Designing a nanobody against a Clostridium sardiniense Fur family regulator

The surface this nanobody covers on its target, a Fur family transcriptional regulator from Clostridium sardiniense, consists mainly of helices and a connecting loop, with strands at one edge. It is rich in glutamate and aspartate, with methionine and isoleucine among them.

Target sequence: MDIEKILKDKNMKITKARMKILMILINEKEGMTAEELFDICRDENININLSTVYRTLDSFCDNNIIDKYLLEDGVSSYKLHSESHKHLLECDICHKEVEMPCPIGQIEELIKRQTGFTLTEHNIEIKGICEACKKTSQK

Starting nanobody: QVQLVESGGGLVQAGGSLRLSCAASGFTLKHYNAAWYRQAPGKEREWVAAIKSRGGETKYADSVKGRFTISRDNAKNTVYLQMNSLKPEDTAVYYCYVWRYREYWGQGTQVTVSA

In silico complex, binder last:
């Protein structure tokens, strides 16, 4: 994913803060709070204060780059905007949760090309084993 | 420089207890989910326990429920595994694993439970 293209497509100036925060959010599947983003930037020696993190997140929300949602404790979390809904994968063994974008868009195009059908509804259930647990080959 | 360092392993008699520590340096552990894995000689690595960064939810493998307790101390940047009522089948190298934006493995600590 090309971070500079994302910013340019939204007519946003390319800054260190915008590049770094967007890079983190692209690689994070569970979403991030402002405090988490601030601490990660500090851990990686990126000189960003918390007010800059908030302003960057607000700008990304205003430009539909990211979505804001509330956690159970009332703290706002942010994740990369997706044109479709998302699915949650849970490892059958360790219960690690991974979010994935809905794959249905590619499947819809294939179905339409091969059959002429336009899908009106789908239901996808996905279960699996994460890389860390893959070594339990008895199953 | 990012590191996870396990400690607290050793030799213990069956029925005994050990407390493993996993100390993180170079990053802020409190924002990461953490887990313990173990690998006995000649066997596949298996998951033991996990603790979530948000809410502190814990989960355990059936083989250790009621005997092991995972916990964290965010002020010390450390995750713990309290192992009670140890059995010879708990003998393994124990690995700390953390994940969120990035993921890291420790190098492991040996636990040996004698009959």
């Amino acid at each position: 994913m090309d971070i500079e293209k994302i910013l340019k497509d939204k007519n946003m100036k390319i800054t260190k803060a915008r590049m770094k925060i967007l890079m983190i959010l692209i690689n994070e599947k569970e979403g991030m709070t402002a405090e988490e983003l601030f601490d990660i930037c500090r851990d990686e020696n990126i000189n960003i204060n918390l007010s800059t993190v908030y302003r960057t997140l607000d700008s990304f929300c205003d430009n539909n780059i990211i979505d804001k949602y509330l956690l159970e404790d009332g703290v706002s979390s942010y994740k990369l905007h997706s044109e479709s809904h998302k699915h949650l994968l849970e490892c059958d063994i360790c219960h690690k949760e991974v979010e994935m974008p809905c794959p249905i868009g590619q499947i819809e195009e294939l179905i339409k090309r091969q059959t002429g059908f336009t899908l009106t509804e789908h239901n996808i259930e996905i279960k699996g084993i994460c890389e860390a647990c893959k070594k339990t080959s008895q199953k | 420089q990012v590191q996870l360092v396990e400690s607290g392993g050793g030799l213990v008699q069956a029925g005994g207890s050990l407390r493993l520590s996993c100390a993180a340096s170079g990053f802020t552990l409190k924002h990461y989910n953490a887990a313990w894995y173990r690998q006995a000689p000649g066997k596949e690595r298996e998951w033991v326990a996990a603790i979530k960064s948000r809410g502190g939810e814990t989960k355990y493998a059936d083989s250790v429920k009621g005997r092991f307790t995972i916990s964290r101390d965010n002020a010390k940047n450390t995750v713990y595994l309290q192992m009670n009522s140890l059995k010879p089948e708990d003998t393994a190298v124990y690995y700390c694993y953390v994940w969120r934006y990035r993921e890291y493995w420790g190098q492991g600590t040996q636990v040996t439970v004698s009959a």

Every structure here is predicted, and every outcome is computed from those structures rather than measured. Numbering runs sequentially along each chain, and CDR1 to CDR3 are the nanobody's binding loops. Each step edits the incumbent, the best binder so far.

1. What happens with lysine in place of Thr28 in CDR1 and histidine in place of Arg100 in CDR3? Result: the variant scores below the starting design, which remains the incumbent. Thr28 hydrogen-bonds to the target's Asp43, and Arg100 forms salt bridges with its Glu28, Glu30 and Glu36. Histidine, shorter and mostly neutral, probably serves these acids poorly, but the variant cannot be placed reliably and neither edit is tested alone.

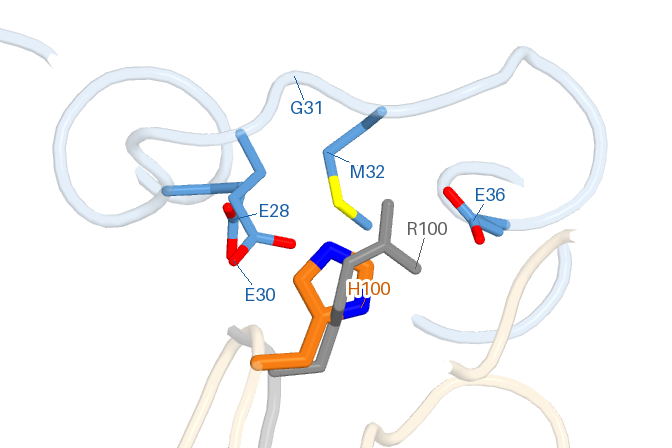
Histidine (new, orange) in place of Arg100 (old, gray), with target residues including Glu28, Glu30 and Glu36 in blue. Each close-up shows one of several predicted models, with close polar atoms joined by dashes; only those that persist from model to model count as bonds in the text.

2. How does phenylalanine in place of Lys59 in CDR2 fare? Result: the modelled interface improves, and this design becomes the incumbent. Both side chains rest against the target's His95. The binder's Trp47 now meets that histidine too, while its Lys52 gains a hydrogen bond to the His95 backbone and a salt bridge with target Glu90. Removing the lysine may let its neighbours settle more favorably.

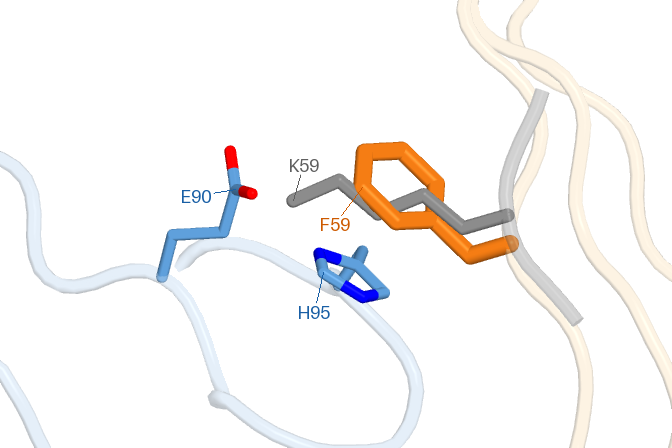
Phenylalanine in place of Lys59, with target Glu90 and His95.

3. What about serine in place of Glu57 and lysine in place of Phe59, both in CDR2? Result: the pair comes out behind in the prediction and is dropped. Position 57 has no lasting contact either way, and Lys59 still lies against target His95, but binder Lys52 loses its bridge to target Glu90. This is consistent with undoing step 2, although serine may contribute.

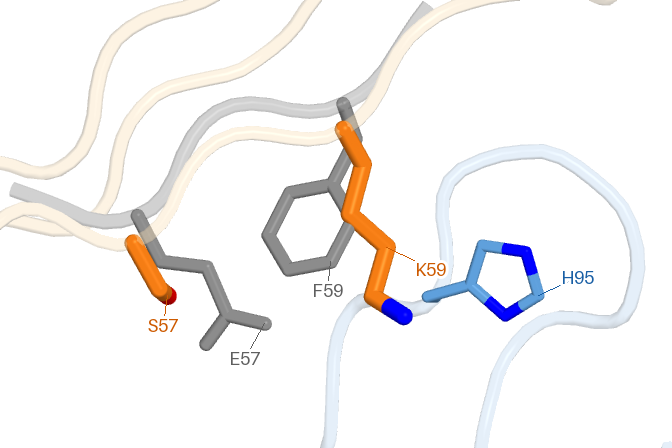
Lysine in place of Phe59 and serine in place of Glu57, with target His95.

4. What follows from serine in place of Gly26 and valine in place of His31, both in CDR1? Result: the design scores above the incumbent and replaces it. Position 26 only grazes target Asp43, before and after. Valine gives up histidine's hydrogen bond to target Asp39, keeps contact with Glu36 and reaches Ile40, while binder Lys30 now pairs with Asp39. A compact nonpolar side chain plausibly suits that isoleucine, though the credit belongs to both edits together.

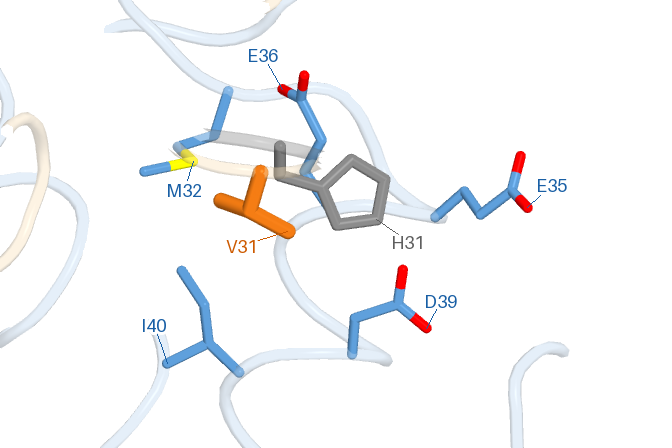
Valine in place of His31, with target Glu36, Asp39 and Ile40.

5. How does the design respond to phenylalanine in place of Val31 in CDR1 and serine in place of Trp99 in CDR3? Result: the modelled interface deteriorates sharply, and the incumbent stays. Phe31 adds contact with target Met32, but serine loses tryptophan's contacts with target Lys96 and Glu97. The binder shifts, and its Thr28 backbone no longer bonds to target Asp43. Added bulk at 31, lost bulk at 99, or both could be responsible.

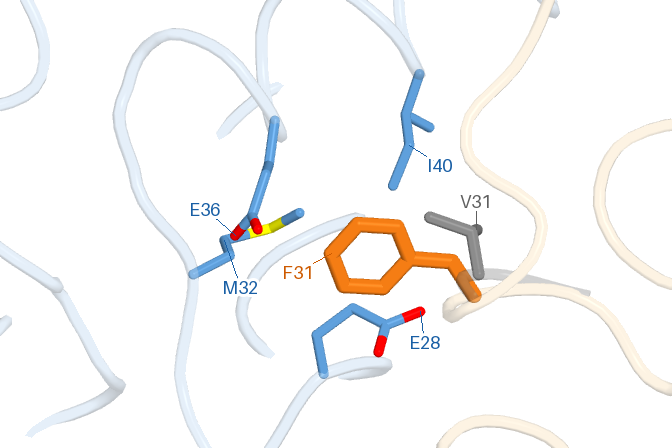
Phenylalanine in place of Val31, the old binder laid onto the new pose, with target Met32, Glu36 and Ile40.

6. What do alanine in place of Thr28 and methionine in place of Arg54, in CDR2, do? Result: they are expected to hurt, and neither is kept. Alanine retains the backbone hydrogen bond to target Asp43 but has no hydroxyl for the side-chain bond. Methionine still touches target Leu71, yet loses arginine's salt bridge with Glu36 and hydrogen bonds to Gly31 and Ser77. Packing alone seems a poor substitute for these polar contacts.

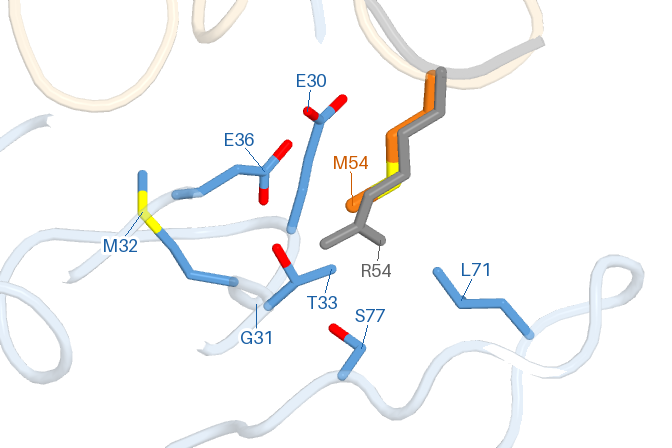
Methionine in place of Arg54, with target Gly31, Glu36, Leu71 and Ser77.

7. What happens with phenylalanine in place of Thr28 and tyrosine in place of Trp99? Result: the variant scores far below the incumbent and is set aside. Phe28 spreads over the target's Asp39, Arg42 and Asp43 but lacks threonine's side-chain hydrogen bond. Tyr99 bonds to the target's His95 backbone and leans on Glu97, losing tryptophan's packing with Lys96 and hydrogen bond to Glu97. The new contacts apparently fail to repay the losses.

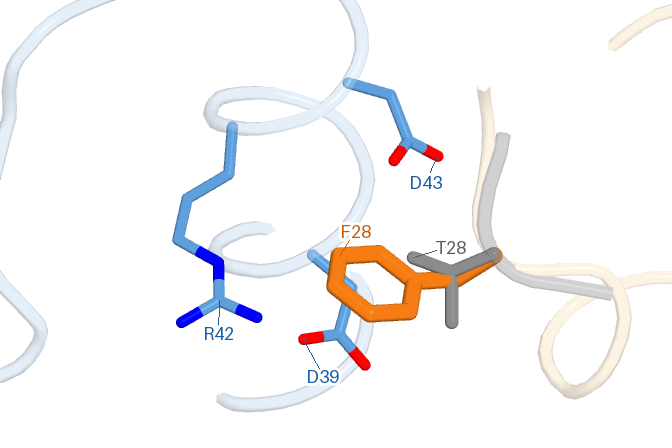
Phenylalanine in place of Thr28, with target Asp39, Arg42 and Asp43.

8. How do glycine in place of Asn33 in CDR1 and threonine in place of Lys52 in CDR2 fare? Result: they come out far behind in the prediction and are discarded. Asn33 only brushes the target, whereas Lys52 bridges to its Glu90 and Glu97 and bonds to its His95 backbone. Neither replacement holds a contact. The lost charge may matter, and glycine may also loosen its loop.

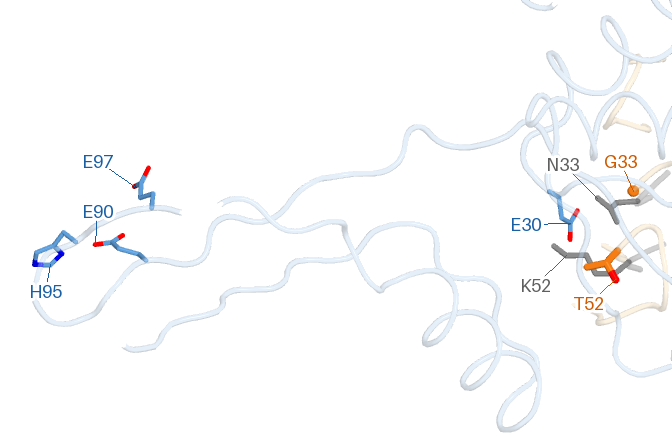
Threonine in place of Lys52 and glycine in place of Asn33, with target Glu30, Glu90, His95 and Glu97.

9. What about aspartate in place of Ser26 and serine in place of Arg102, in CDR3? Result: the modelled interface deteriorates greatly, leaving the incumbent in place. Serine removes the salt bridge with target Glu44, although binder Tyr101 picks up a hydrogen bond there. Asp26, like serine before it, hardly reaches target Asp43. Both edits make the binder more negative, which probably suits this acidic surface poorly.

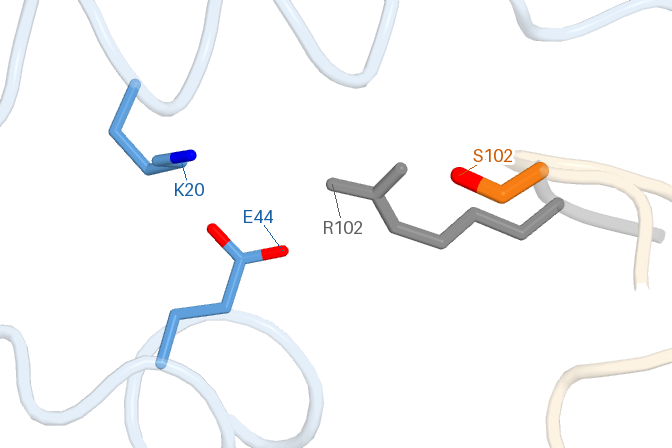
Serine in place of Arg102, with target Lys20 and Glu44.

10. What does tyrosine in place of Phe27 in CDR1 do? Result: it scores about level with the incumbent and is not adopted. Phenylalanine rests on target Asp43; tyrosine adds packing and hydrogen bonds with Arg42 and Asp39, bonding to the latter's backbone. Binder Ser26 gains a hydrogen bond to Asp43, but neighbouring Thr28 loses its own. Gains and losses appear to cancel.

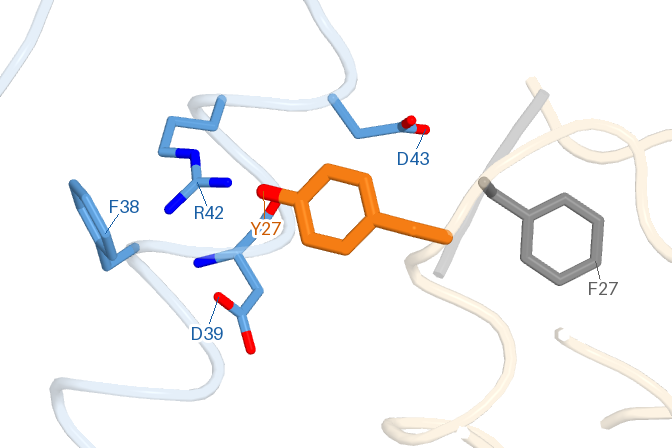
Tyrosine in place of Phe27, the old binder laid onto the new pose, with target Asp39, Arg42 and Asp43.

11. What follows from leucine in place of Phe27 and glutamine in place of Phe59? Result: the design comes out ahead in the prediction and becomes the incumbent. Leu27 only skims target Asp43, Gln59 leaves target His95, and binder Lys52 loses its links to Glu90, His95 and Glu97. Meanwhile Tyr101 in CDR3 gains packing with target Glu28 and Met32 and a backbone hydrogen bond to Glu28. The edited residues' own contacts do not explain the gain, which may reflect better seating of CDR3.

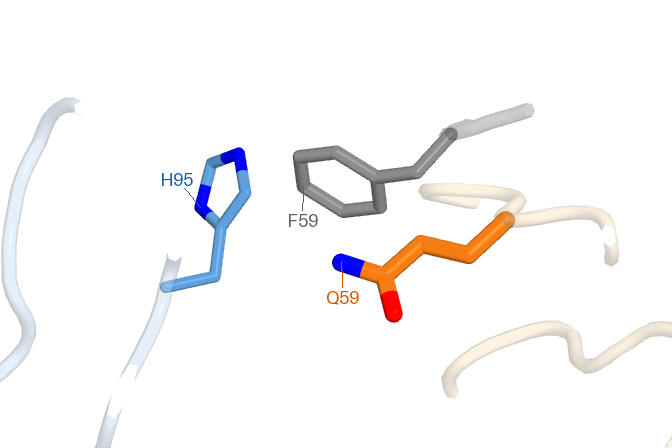
Glutamine in place of Phe59, with target His95.

12. How does the design respond to phenylalanine in place of Leu27 and glycine in place of Tyr101? Result: it scores far below the incumbent, which stands. Tyr101 nestles among the target's Met23, Ile24, Asn27, Glu28, Met32 and Ile40 and hydrogen-bonds to Glu44. The variant has no dependable placement. Since earlier designs tolerate Phe27, emptying this largely nonpolar patch is the likelier cause.

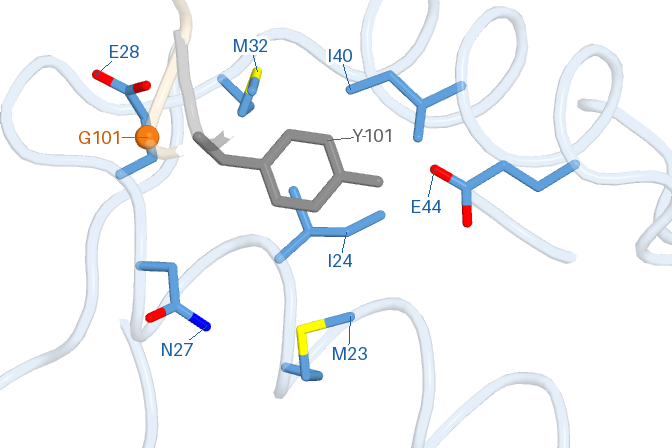
Glycine in place of Tyr101, the variant laid onto the earlier pose, with target Met23, Ile24, Met32 and Ile40.

13. What happens with tyrosine in place of Arg54 and leucine in place of Arg100? Result: the edits are expected to hurt badly and are dropped. In the incumbent, both arginines pair with target Glu36 and bond to the Gly31 backbone, and Arg100 also pairs with Glu28. The prediction settles on no convincing arrangement for the variant, plausibly because neutral replacements leave those acids without charged partners.

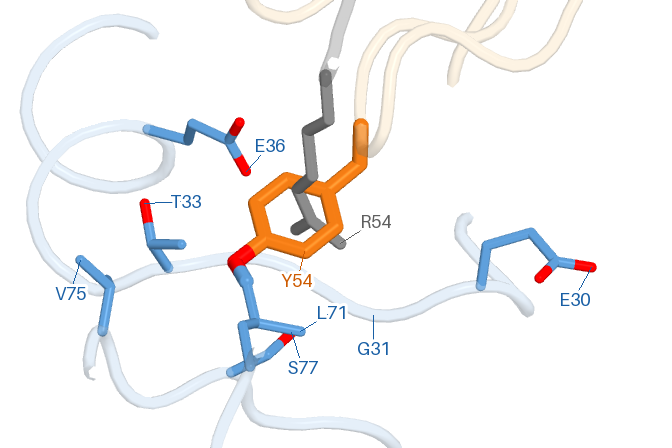
Tyrosine in place of Arg54, with target Gly31, Glu36 and Leu71.

14. What about isoleucine in place of Thr28 and methionine in place of Arg100? Result: the modelled interface deteriorates severely, so the incumbent stays. Isoleucine branches like threonine but offers no hydroxyl to target Asp43. Methionine is long and flexible but cannot form arginine's salt bridges with target Glu28 and Glu36. Similar shape seems insufficient, though the variant's placement is too uncertain to show new contacts.

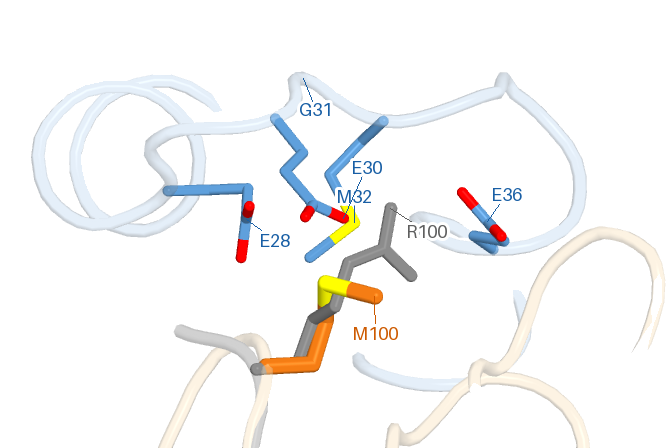
Methionine in place of Arg100, the variant laid onto the earlier pose, with target Glu28, Met32 and Glu36.

15. How does tyrosine in place of Arg102 fare? Result: it comes out far behind in the prediction and is not kept. Arginine pairs with target Glu44 despite lying near the positive Lys20. Tyrosine hydrogen-bonds to both, but the salt bridge goes, and binder Tyr101 loses packing with target Glu28, Met32 and Ile40. This lone edit suggests that Arg102 both supplies a useful charge and helps position its neighbour.

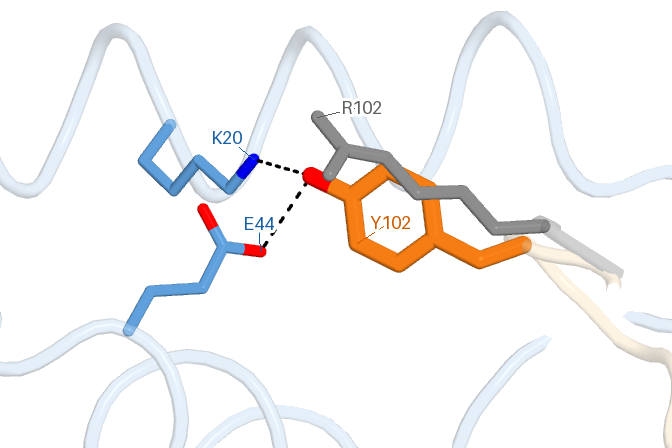
Tyrosine in place of Arg102, the old binder laid onto the new pose, with target Lys20 and Glu44.

16. What do isoleucine in place of Arg54 and alanine in place of Tyr101 do? Result: the pair scores far below the incumbent and is discarded. Ile54 keeps none of arginine's contacts with target Gly31, Glu36 and Leu71. Ala101 retains only the backbone bond to target Glu28, and binder Lys30 loses its bridge to Asp39. Both replacements seem too short to reach their predecessors' partners.

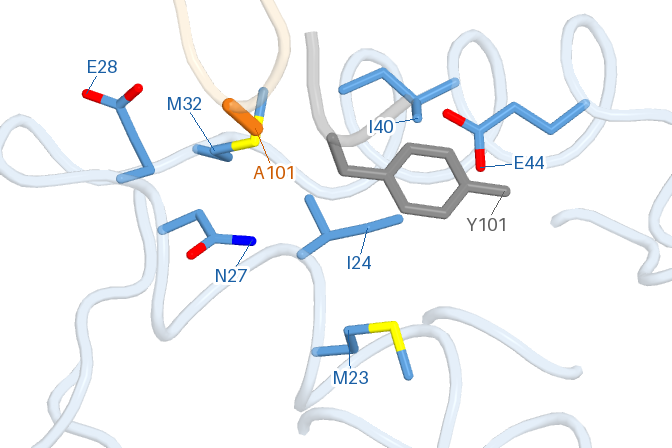
Alanine in place of Tyr101, with target Ile24, Glu28, Met32 and Ile40.

17. What follows from isoleucine in place of Thr28 and glutamine in place of Asn33? Result: they are expected to hurt greatly, and the incumbent is retained. Thr28 lies against target Asp39 and bonds to Asp43, while Asn33 only grazes target Glu30. The variant cannot be positioned with confidence, so the missing hydroxyl and crowding by the longer glutamine both remain possible causes.

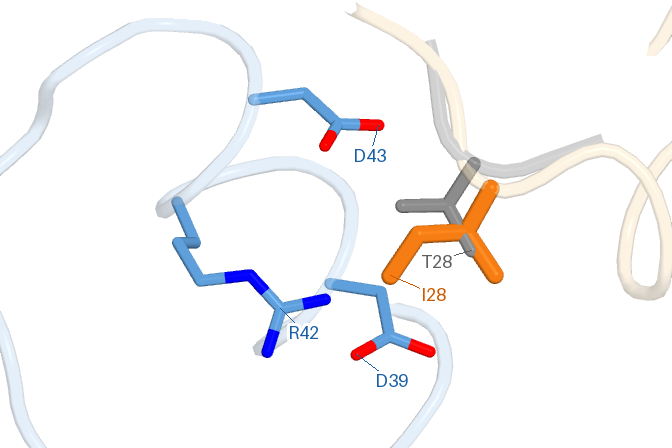
Isoleucine in place of Thr28, the variant laid onto the earlier pose, with target Asp39, Arg42 and Asp43.

The best design overall comes from step 11, with serine in place of Gly26, leucine in place of Phe27, valine in place of His31 and glutamine in place of Lys59. It scores far above the start, and its predicted interface is moderately confident.

Final nanobody: QVQLVESGGGLVQAGGSLRLSCAASSLTLKVYNAAWYRQAPGKEREWVAAIKSRGGETQYADSVKGRFTISRDNAKNTVYLQMNSLKPEDTAVYYCYVWRYREYWGQGTQVTVSA

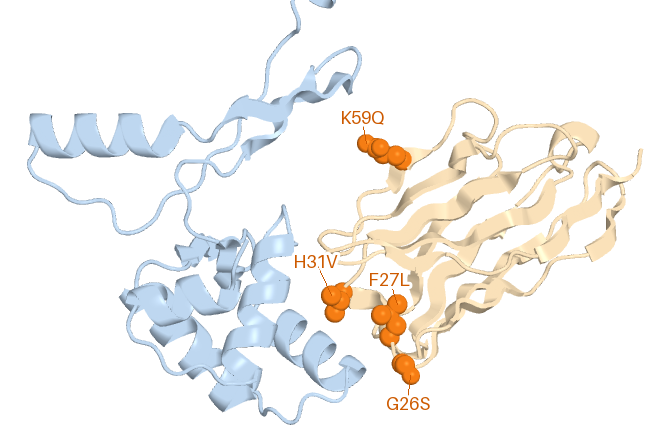
The whole final complex, with the target pale blue, the binder pale orange and side chains that differ from the start as orange spheres.

Against this target, the predictions favor positive side chains around an aromatic anchor. The binder's Tyr101 covers the target's Met23, Ile24, Met32 and Ile40. Arg54 and Arg100 meet the target's Glu36 and Gly31 backbone, Arg100 also meets Glu28, and Arg102 pairs with Glu44. Binder Lys30 and Lys52 add salt bridges to target Asp39 and Glu30, respectively. In CDR1, the favored arrangement has a small hydroxyl-bearing residue at 28 for target Asp43 and a compact nonpolar one at 31 beside target Ile40. At 59, designs with neutral residues do better than those with lysine.

Most of these preferences are inferred from paired edits. Together, the predictions favor adjusting the residues around the main contacts, and they argue against neutralizing the arginines, shrinking Tyr101, or replacing Thr28 with a nonpolar side chain.